The target was a NUDIX hydrolase from Hominifimenecus microfluidus.

Target sequence: MELLDKKGRTEAEFLASYDKNRYEKPSVAADIVVFSTVRATDKSESYQVLLVRRGGHPFLGQYALPGGFVEPDETVEDAVSRELREETGVTTGKGYRKVTPQLLNVYSKPDRDPRMRVMSLAYVAVVNAAEVKVKAGDDAAEAGWFRINMTRTAINRESGVITYHLELTREDICLSANLDYRRWYGVLTDNEEWTLHDSEGLAFDHAKIIAEAFKKWQRMT

Starting minibinder sequence: MSIKEYLEEIFEEVKRLYDILLIEYSEYIDNKSGDDYDEILDIFKEMIREFRKIFRVLDRLIARV

In silico complex, binder last:
């Protein structure tokens, strides 16, 4: 089938002449919110998220979600599976008892990464903490579970905005953030918007990713 | 006022009521401590579905007048 365009080119001829570098391209990261539950001695449940301490700039020494850049020869789902296994030892799959990470959202604010234009495709996985190998085999041993505490601090009924304070704690480390949440009518599903006001100890906009994931997880239960 | 303008005003009022419903729903979820069947949660979800139906009907009517 040899359809020609207005310049008389076949598809092969068009593709051969195409300047794929005409525009700068954003890099794509896959970030993973890894949740687990912990039961206290009084049988109450608490929720925790896996974070990794950054060994380099930007945000050196701060905590981030496990993740990394998507390579040219893999899908984002392949990158998620690779990063999850590398950071936790957890394998993904479609079988019973296999973990299947789910797409949470795309985080595309232009300046979220101070190095360059980076878009994050964030995924969520719920795992059994006993099956995660964050301390064994790691060079740095800088990954750990942080207990999640998210508290509503304000409601503005006129604007429809709810304000939350997020705290993530592990031993003597306390990470925090303040965020606004809004939900309003959308044609397919409602619109939901998280706005990160400030964060302490968390890299990039990862506090926003964690807050959004946690509230969706709570709402589903 | 034209019929279209009246319908657009009705749409805005329904939006205001819906925003209130969404805040109350979010507050209820935030304060909930149970893990079993919750009839009130189901009623909130039903109310959300009914409001969304009203929006869809209003959009169709406004587009035609």
């Amino acid at each position: 089938m040899e359809l020609l365009d207005k310049k008389g080119r076949t598809e092969a001829e068009f593709l051969a002449s195409y300047d794929k570098n005409r525009y700068e391209k954003p890099s794509v990261a896959a970030d993973i919110v890894v949740f687990s539950t912990v039961r206290a001695t009084d049988k109450s449940e608490s929720y925790q998220v896996l974070l990794v301490r950054r060994g380099g700039h930007p945000f050196l020494g701060q905590y981030a979600l496990p993740g990394g850049f998507v390579e040219p020869d893999e899908t984002v789902e392949d990158a998620v599976s690779r990063e999850l296994r590398e950071e936790t030892g957890v394998t993904t799959g479609k079988g019973y008892r296999k973990v299947t990470p789910q797409l949470l959202n795309v985080y595309s604010k232009p300046d979220r990464d101070p190095r360059m234009r980076v878009m994050s495709l964030a995924y969520v996985a719920v795992v059994n903490a006993a099956e995660v190998k964050v301390k064994a085999g790691d060079d740095a041993a800088e990954a750990g579970w942080f207990r999640i505490n998210m508290t509503r601090t304000a409601i503005n009924r006129e604007s429809g905005v709810i304000t939350y304070h997020l705290e993530l704690t592990r031993e003597d480390i306390c990470l925090s953030a303040n965020l606004d949440y809004r939900r309003w009518y959308g044609v397919l599903t409602d619109n939901e918007e998280w706005t990160l006001h400030d964060s302490e100890g968390l890299a990039f906009d990862h506090a926003k990713i964690i807050a959004e994931a946690f509230k969706k997880w709570q709402r589903m239960t | 006022m034209s019929i279209k303008e009246y319908l657009e005003e009705i749409f805005e009022e329904v939006k205001r009521l819906y925003d209130i419903l969404l805040i109350e729903y979010s507050e209820y979820i935030d304060n909930k401590s149970g893990d079993d069947y919750d009839e009130i949660l189901d009623i909130f979800k039903e109310m959300i579905r009914e409001f969304r139906k009203i929006f869809r009907v209003l959009d169709r009517l406004i587009a035609r007048v």

All structures and binding effects described here were computed, and only experiments could confirm them.

## Design 1: Y18I, I48W and R56Y

This design combined Y18I in the binder's first helix with I48W and R56Y in its second. The starting binder could not be placed reliably on the target, so the original residues had no known partners. Together the replacements were predicted to be deleterious. The placement stayed uncertain, leaving no contacts to explain the result, and the starting sequence remained the incumbent, the best design so far.

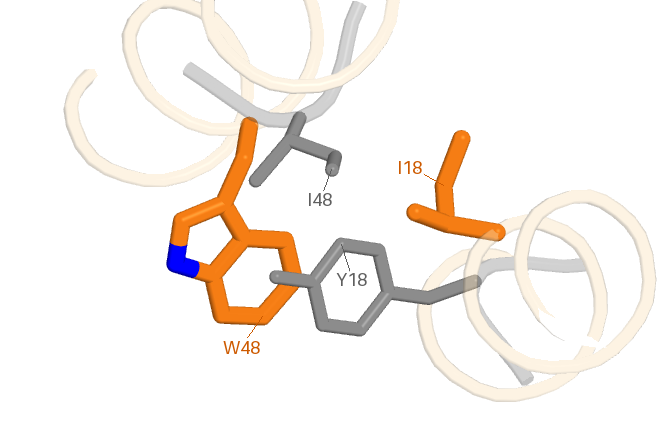
Y18I and I48W, with the old binder laid onto the new pose and no target residue near enough to draw; close-ups show old side chains in gray, new ones in orange and target residues in blue. The close-ups each come from a single predicted structure, whose polar contacts are dashed; a bond that most other predictions lack is treated as absent in the text.

## Design 2: Y18F

Y18F removed only the hydroxyl from Y18, whose partners were still unknown. Predicted binding was reduced, and the replacement was dropped. The hydroxyl may have mattered, but without a dependable model of the complex this was only a guess.

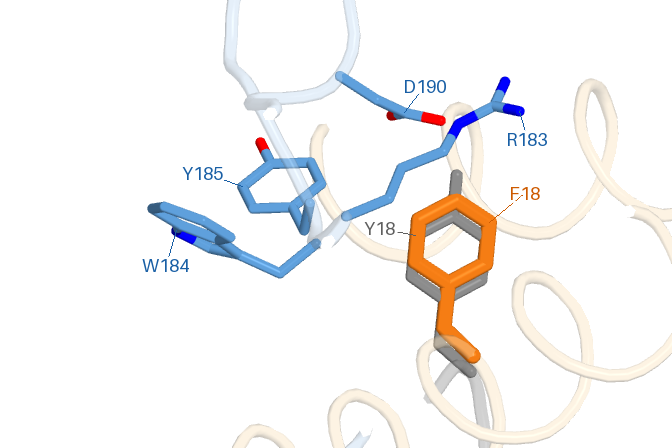
Y18F with target R183, W184, Y185 and D190.

## Design 3: D59E

D59E lengthened an acidic side chain in the second helix, again at a position with no established contacts. It was predicted to be beneficial, and this design became the incumbent. The binder now had a credible pose, in which E59 lay against target Y185 and hydrogen-bonded to it. The extra methylene may have brought the carboxylate within reach of the tyrosine.

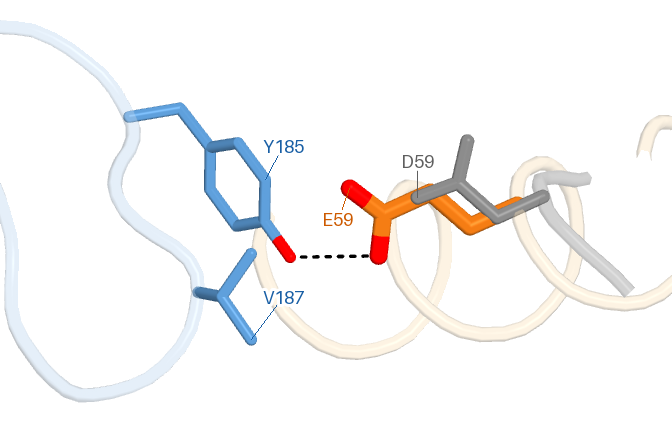
D59E with target Y185 and V187.

## Design 4: E27F

In the first helix, E27 rested against target I155 and formed a salt bridge with target R157. E27F was predicted to be strongly deleterious and was discarded. The binder no longer settled into a reliable pose. The loss of charge may have contributed, or the large, rigid ring may have fitted poorly beside target I155.

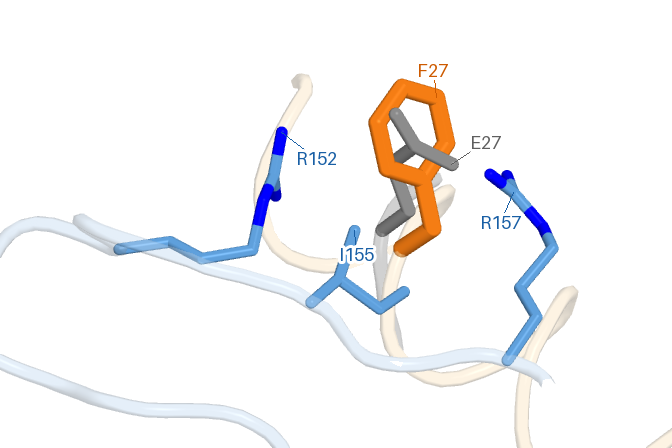
E27F with target R152, I155 and R157.

## Design 5: I23L, E27I and N31E

These replacements ran along the first helix. I23 touched target I155, R157, G160 and I162, E27 touched target I155 and paired with R157, and N31 hydrogen-bonded to target R152. Predicted binding was improved, and all three were carried forward.

L23 kept the old contacts except target I155. I27 lay against that isoleucine and made a backbone hydrogen bond to target R152, while E31 formed a salt bridge with the same arginine. Elsewhere, binder K15 gained contact with target Y185. Binder D19 gave up a salt bridge with target R182 for contact with W184 and a hydrogen bond to the Y185 backbone, and binder R52 left target Y185 and T189.

No single replacement could be credited. Still, position 27 had lost its charge here too, which suggested that size or shape had been the trouble with phenylalanine.

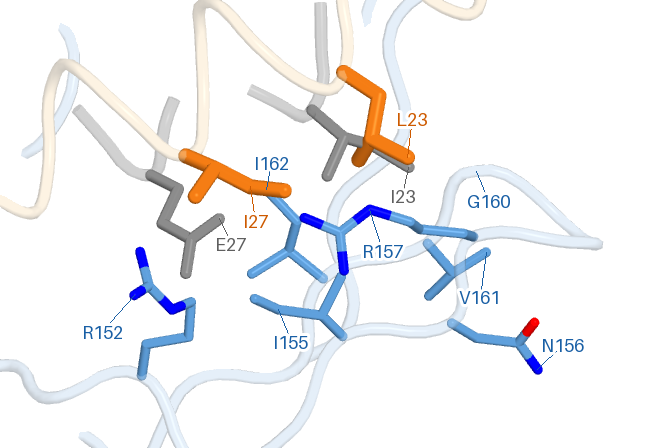
I23L and E27I with target R152, I155, N156, R157, G160, V161 and I162.

## Design 6: I29F

I29F put an aromatic ring in place of a first-helix isoleucine that touched R219, in a target helix. The replacement was predicted to be beneficial and joined the incumbent. F29 lay against both target Q218 and R219. Long polar side chains offer nonpolar surface along their stems, and the broad ring probably covered more of it.

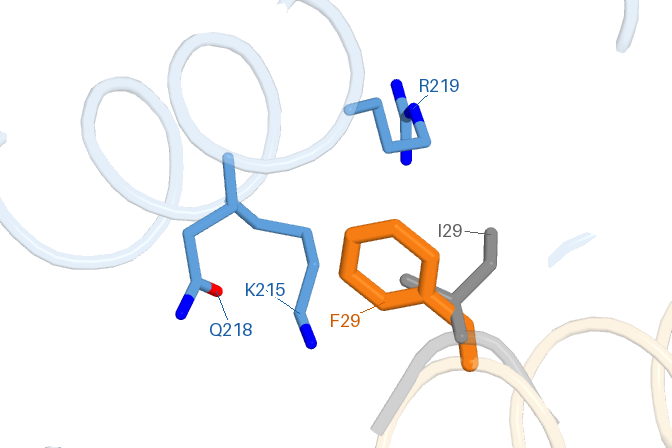
I29F with target K215, Q218 and R219.

## Design 7: S33G

S33, in the loop between the binder's helices, had no persistent partner on the target. With S33G, predicted binding was essentially unchanged, so serine stayed. Glycine made no lasting contact either, and its added flexibility apparently mattered little here.

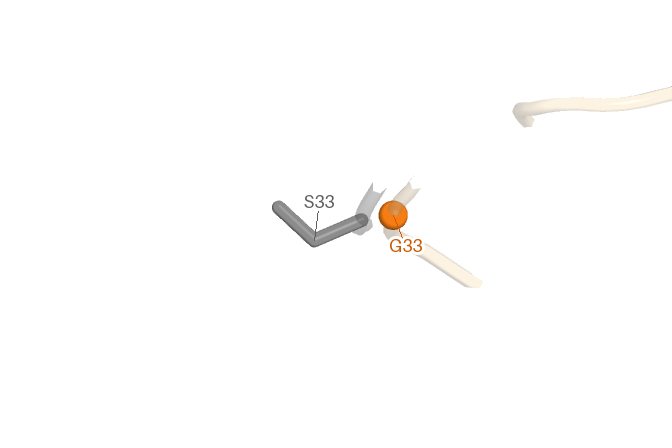
S33G, with no target residue near enough to draw.

## Design 8: L22T

L22 sat in the first helix against target R183, W184 and D190. L22T, which introduced a smaller and more polar side chain, was predicted to be deleterious and was not kept. T22 reached only target R183. Leucine probably filled this space better, with enough nonpolar bulk to meet the tryptophan.

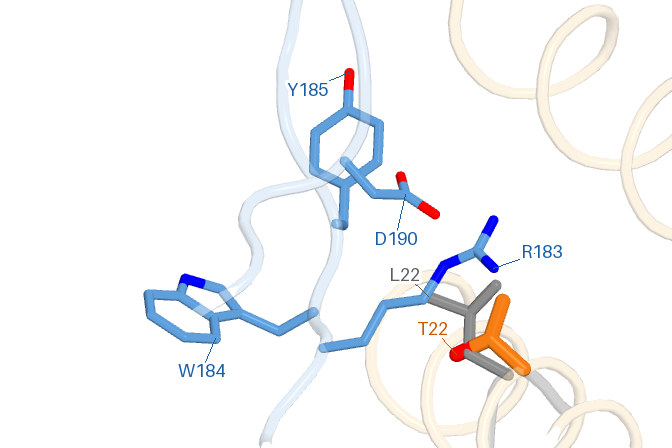
L22T with target R183, W184, Y185 and D190.

## Design 9: D19N and S26D

This design paired D19N with S26D, both in the first helix. D19 touched target W184 and hydrogen-bonded to the backbone of target Y185, while S26 only grazed target I162 and Y181. Predicted binding was improved, and both replacements entered the incumbent.

N19 preserved the aspartate's contacts, and D26 formed salt bridges with target R183 and R219. An acid between these arginines was a plausible source of the gain, although neither replacement was tested alone.

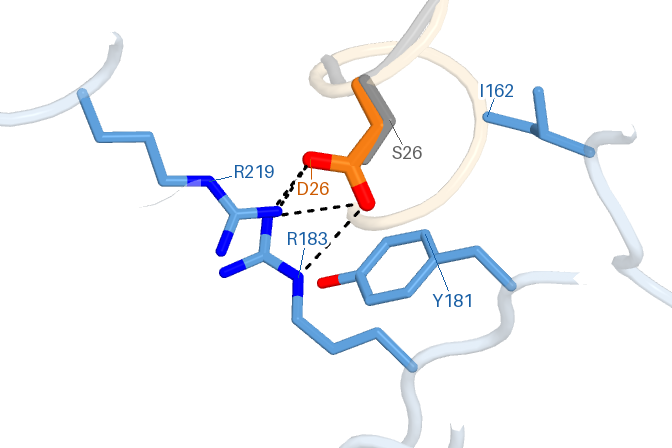
S26D with target I162, Y181, R183 and R219.

## Design 10: F11H

F11, early in the first helix, leaned on Y185 in a target loop. F11H was predicted to be neutral, and the incumbent stood. H11 made only glancing contact with the tyrosine, while binder R52 gained a hydrogen bond to the backbone of target L188. Either that bond compensated, or the F11 contact contributed little.

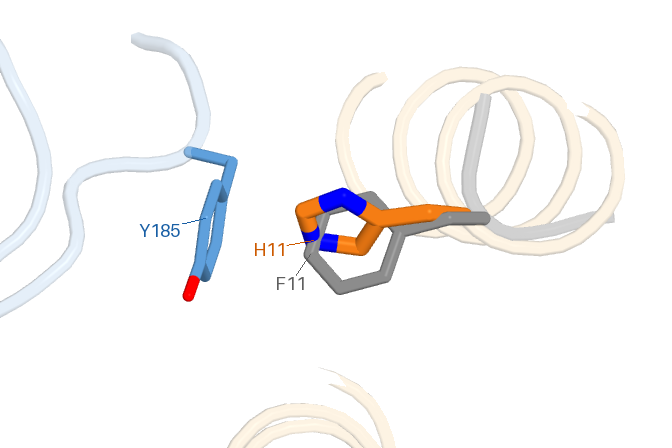
F11H with target Y185.

## Design 11: I54T

I54T made a second-helix position more polar, where the isoleucine had no regular contact with the target. Predicted binding was about the same, and the replacement was left out. T54 also stayed clear of the target, which probably explained the tolerance.

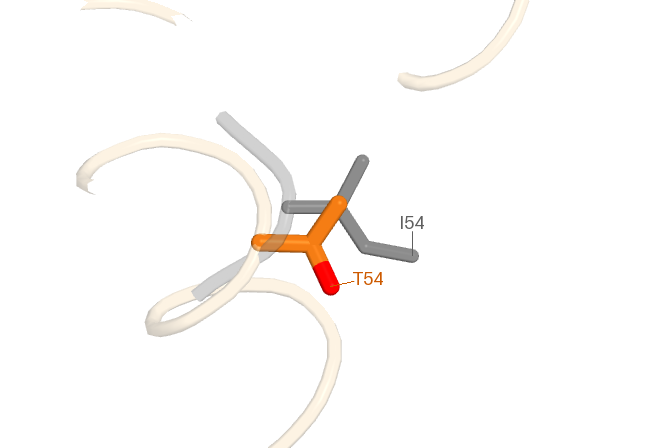
I54T, with no target residue near enough to draw.

## Design 12: F11L and F55K

F11 in the first helix and F55 in the second both rested on target Y185. Combining F11L with F55K sharply reduced predicted binding, and both were rejected. L11 had no stable target contact, and K55 merely brushed the tyrosine, which had thus lost its phenylalanine partners. The earlier tolerance of histidine at position 11 cast suspicion on F55K, but this design could not separate the two effects.

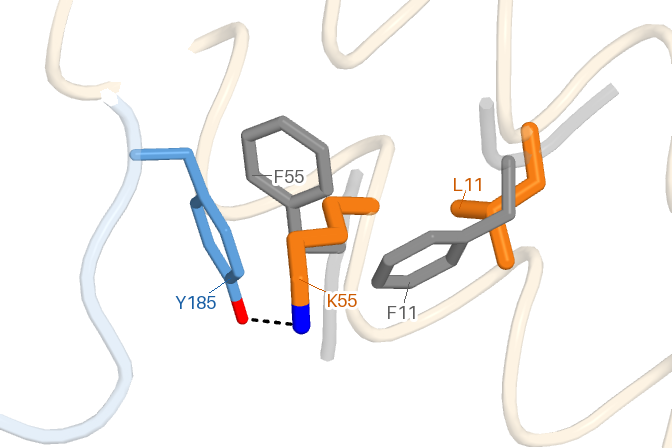
F55K and F11L with target Y185.

## Design 13: D26E

D26E extended the acid that paired with target R183 and R219. It was predicted to be neutral, so aspartate was retained. E26 kept those salt bridges, added another with target K215 and touched target Y181. The extra contacts brought no clear gain, perhaps because the charge mattered most and a longer side chain costs more to hold still.

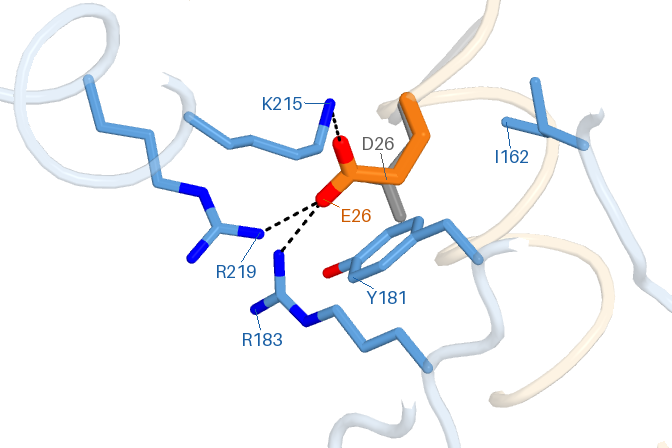
D26E with target I162, Y181, R183, K215 and R219.

## Design 14: Y6K

Near the start of the first helix, Y6 did not consistently touch the target. Y6K left predicted binding effectively unchanged and was not adopted. K6 found no partner either, so its positive charge probably had little to act on.

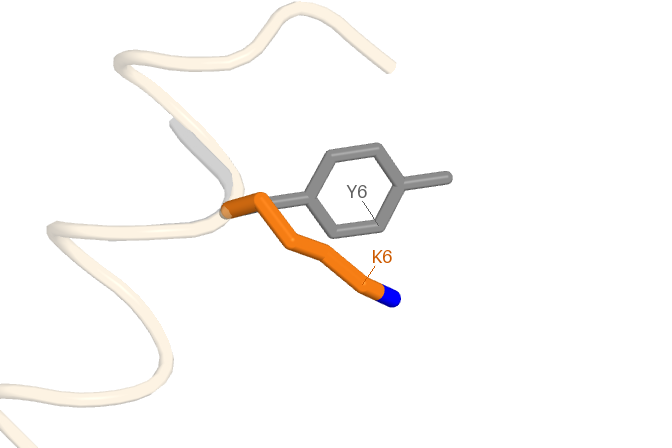
Y6K, with no target residue near enough to draw.

## Design 15: F11Q

F11Q exchanged the ring that touched target Y185 for a flexible amide, this time with F55 intact. The replacement was predicted to be neutral, and F11 stayed. Q11 made no sustained contact with the target. Position 11 therefore looked dispensable, which strengthened the inference that F55K had driven the loss in design 12.

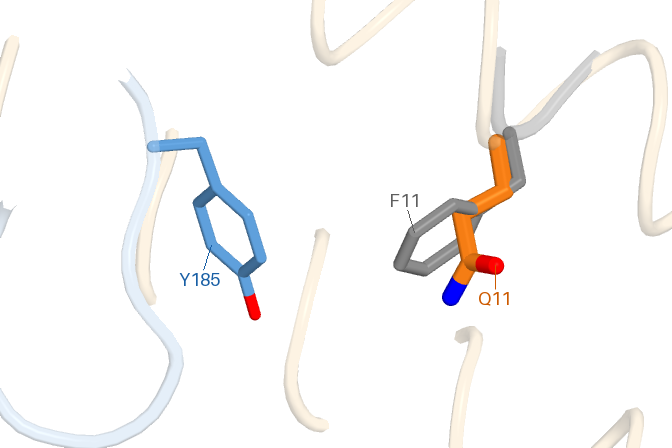
F11Q with target Y185.

## Design 16: Y18R

In the incumbent's first helix, Y18 lay against target Y185 and D190 and hydrogen-bonded to the aspartate. Y18R was predicted to be highly deleterious and was set aside. R18 formed a salt bridge with target D190 but lost the close fit against both residues, and the charge pair apparently could not compensate. Tyrosine seemed to suit this site by supplying both a ring and a hydroxyl, consistent with the earlier, less interpretable losses in designs carrying Y18F or Y18I.

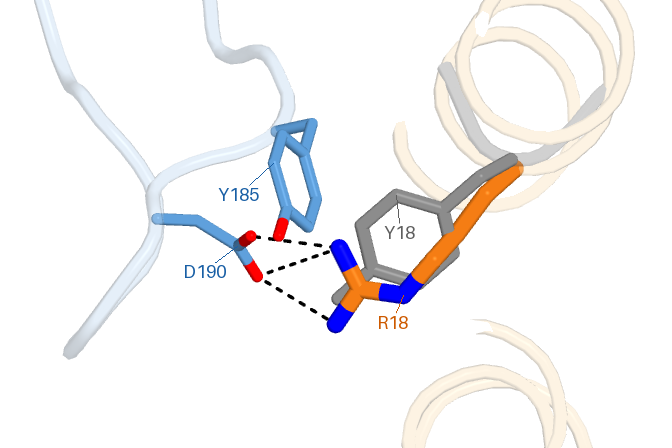
Y18R with target Y185 and D190.

## Design 17: Y25H

Y25, in the first helix, made only marginal contact with target R183. Predicted binding was largely unchanged by Y25H, and the incumbent kept its tyrosine. H25 did hydrogen-bond to the arginine, but such a bond at the edge of an interface may offer little over one to water.

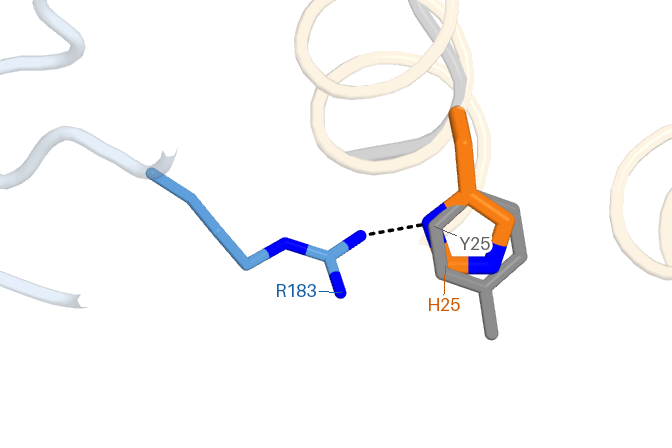
Y25H with target R183.

## Design 18: L22D

L22D placed a negative charge where leucine touched target R183, W184 and D190. Predicted binding was greatly reduced, and L22 was retained.

D22 formed a salt bridge with target R183 but sat close to the like charge of D190 and lost contact with W184. Binder D26 gained contact with target R183 and a salt bridge with K215. Meanwhile, binder I27 lost its backbone hydrogen bond to target R152, and binder D30 no longer lay against target Y164. As with threonine, the loss of nonpolar bulk probably hurt, here compounded by repulsion.

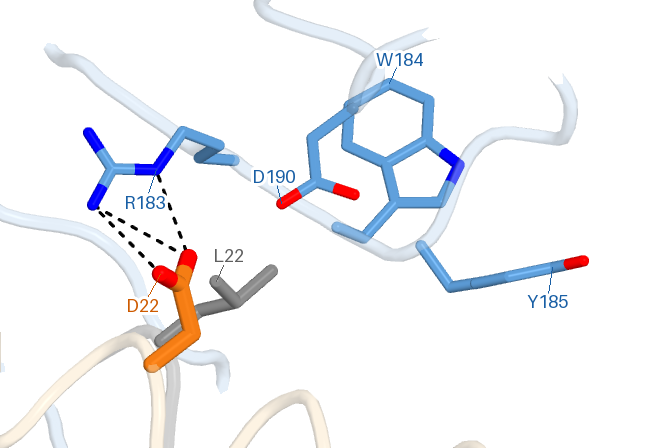
L22D with target R183, W184, Y185 and D190.

## The best design

Design 9 was the best overall, with a confidently modelled interface and far better predicted binding than the start. It carried D19N, I23L, S26D, E27I, I29F, N31E and D59E. Although D59E had first yielded a credible pose, E59 was not among the final interface contacts.

Final sequence: MSIKEYLEEIFEEVKRLYNILLLEYDIYFDEKSGDDYDEILDIFKEMIREFRKIFRVLERLIARV

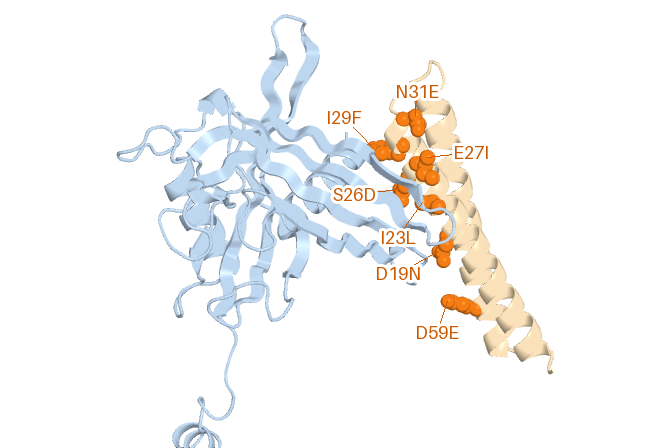
The whole final complex, with the target in pale blue, the binder in pale orange and side chains that differ from the start as orange spheres.

## What the predictions favored

The first helix carried most of the interface. Around target R183 to D190, the predictions favored a tyrosine at binder position 18, a nonpolar leucine at 22 and, less certainly, an aromatic ring at 55. Binder N19 and R52 hydrogen-bonded to the target's loop backbone, R52 also paired with target D190, and K15 touched target Y185.

Farther along, the basic target surface favored acids. Aspartate or glutamate at binder position 26 met target R183 and R219, and E31 met target R152. The untested E24 and D30 also formed salt bridges, E24 with target R157 and D30 with target R152 and K215. Among these charges, aliphatic residues at binder positions 23 and 27 covered target I162 and I155, respectively, and phenylalanine at 29 suited target Q218 and R219. Binder positions 6, 11, 25, 33 and 54 tolerated the replacements tried.

The predictions argued against phenylalanine at binder position 27, a small polar residue at 22 and probably lysine at 55. They were especially unfavorable to trading the close fit of Y18 or L22 for a charged side chain, even one that formed a new salt bridge.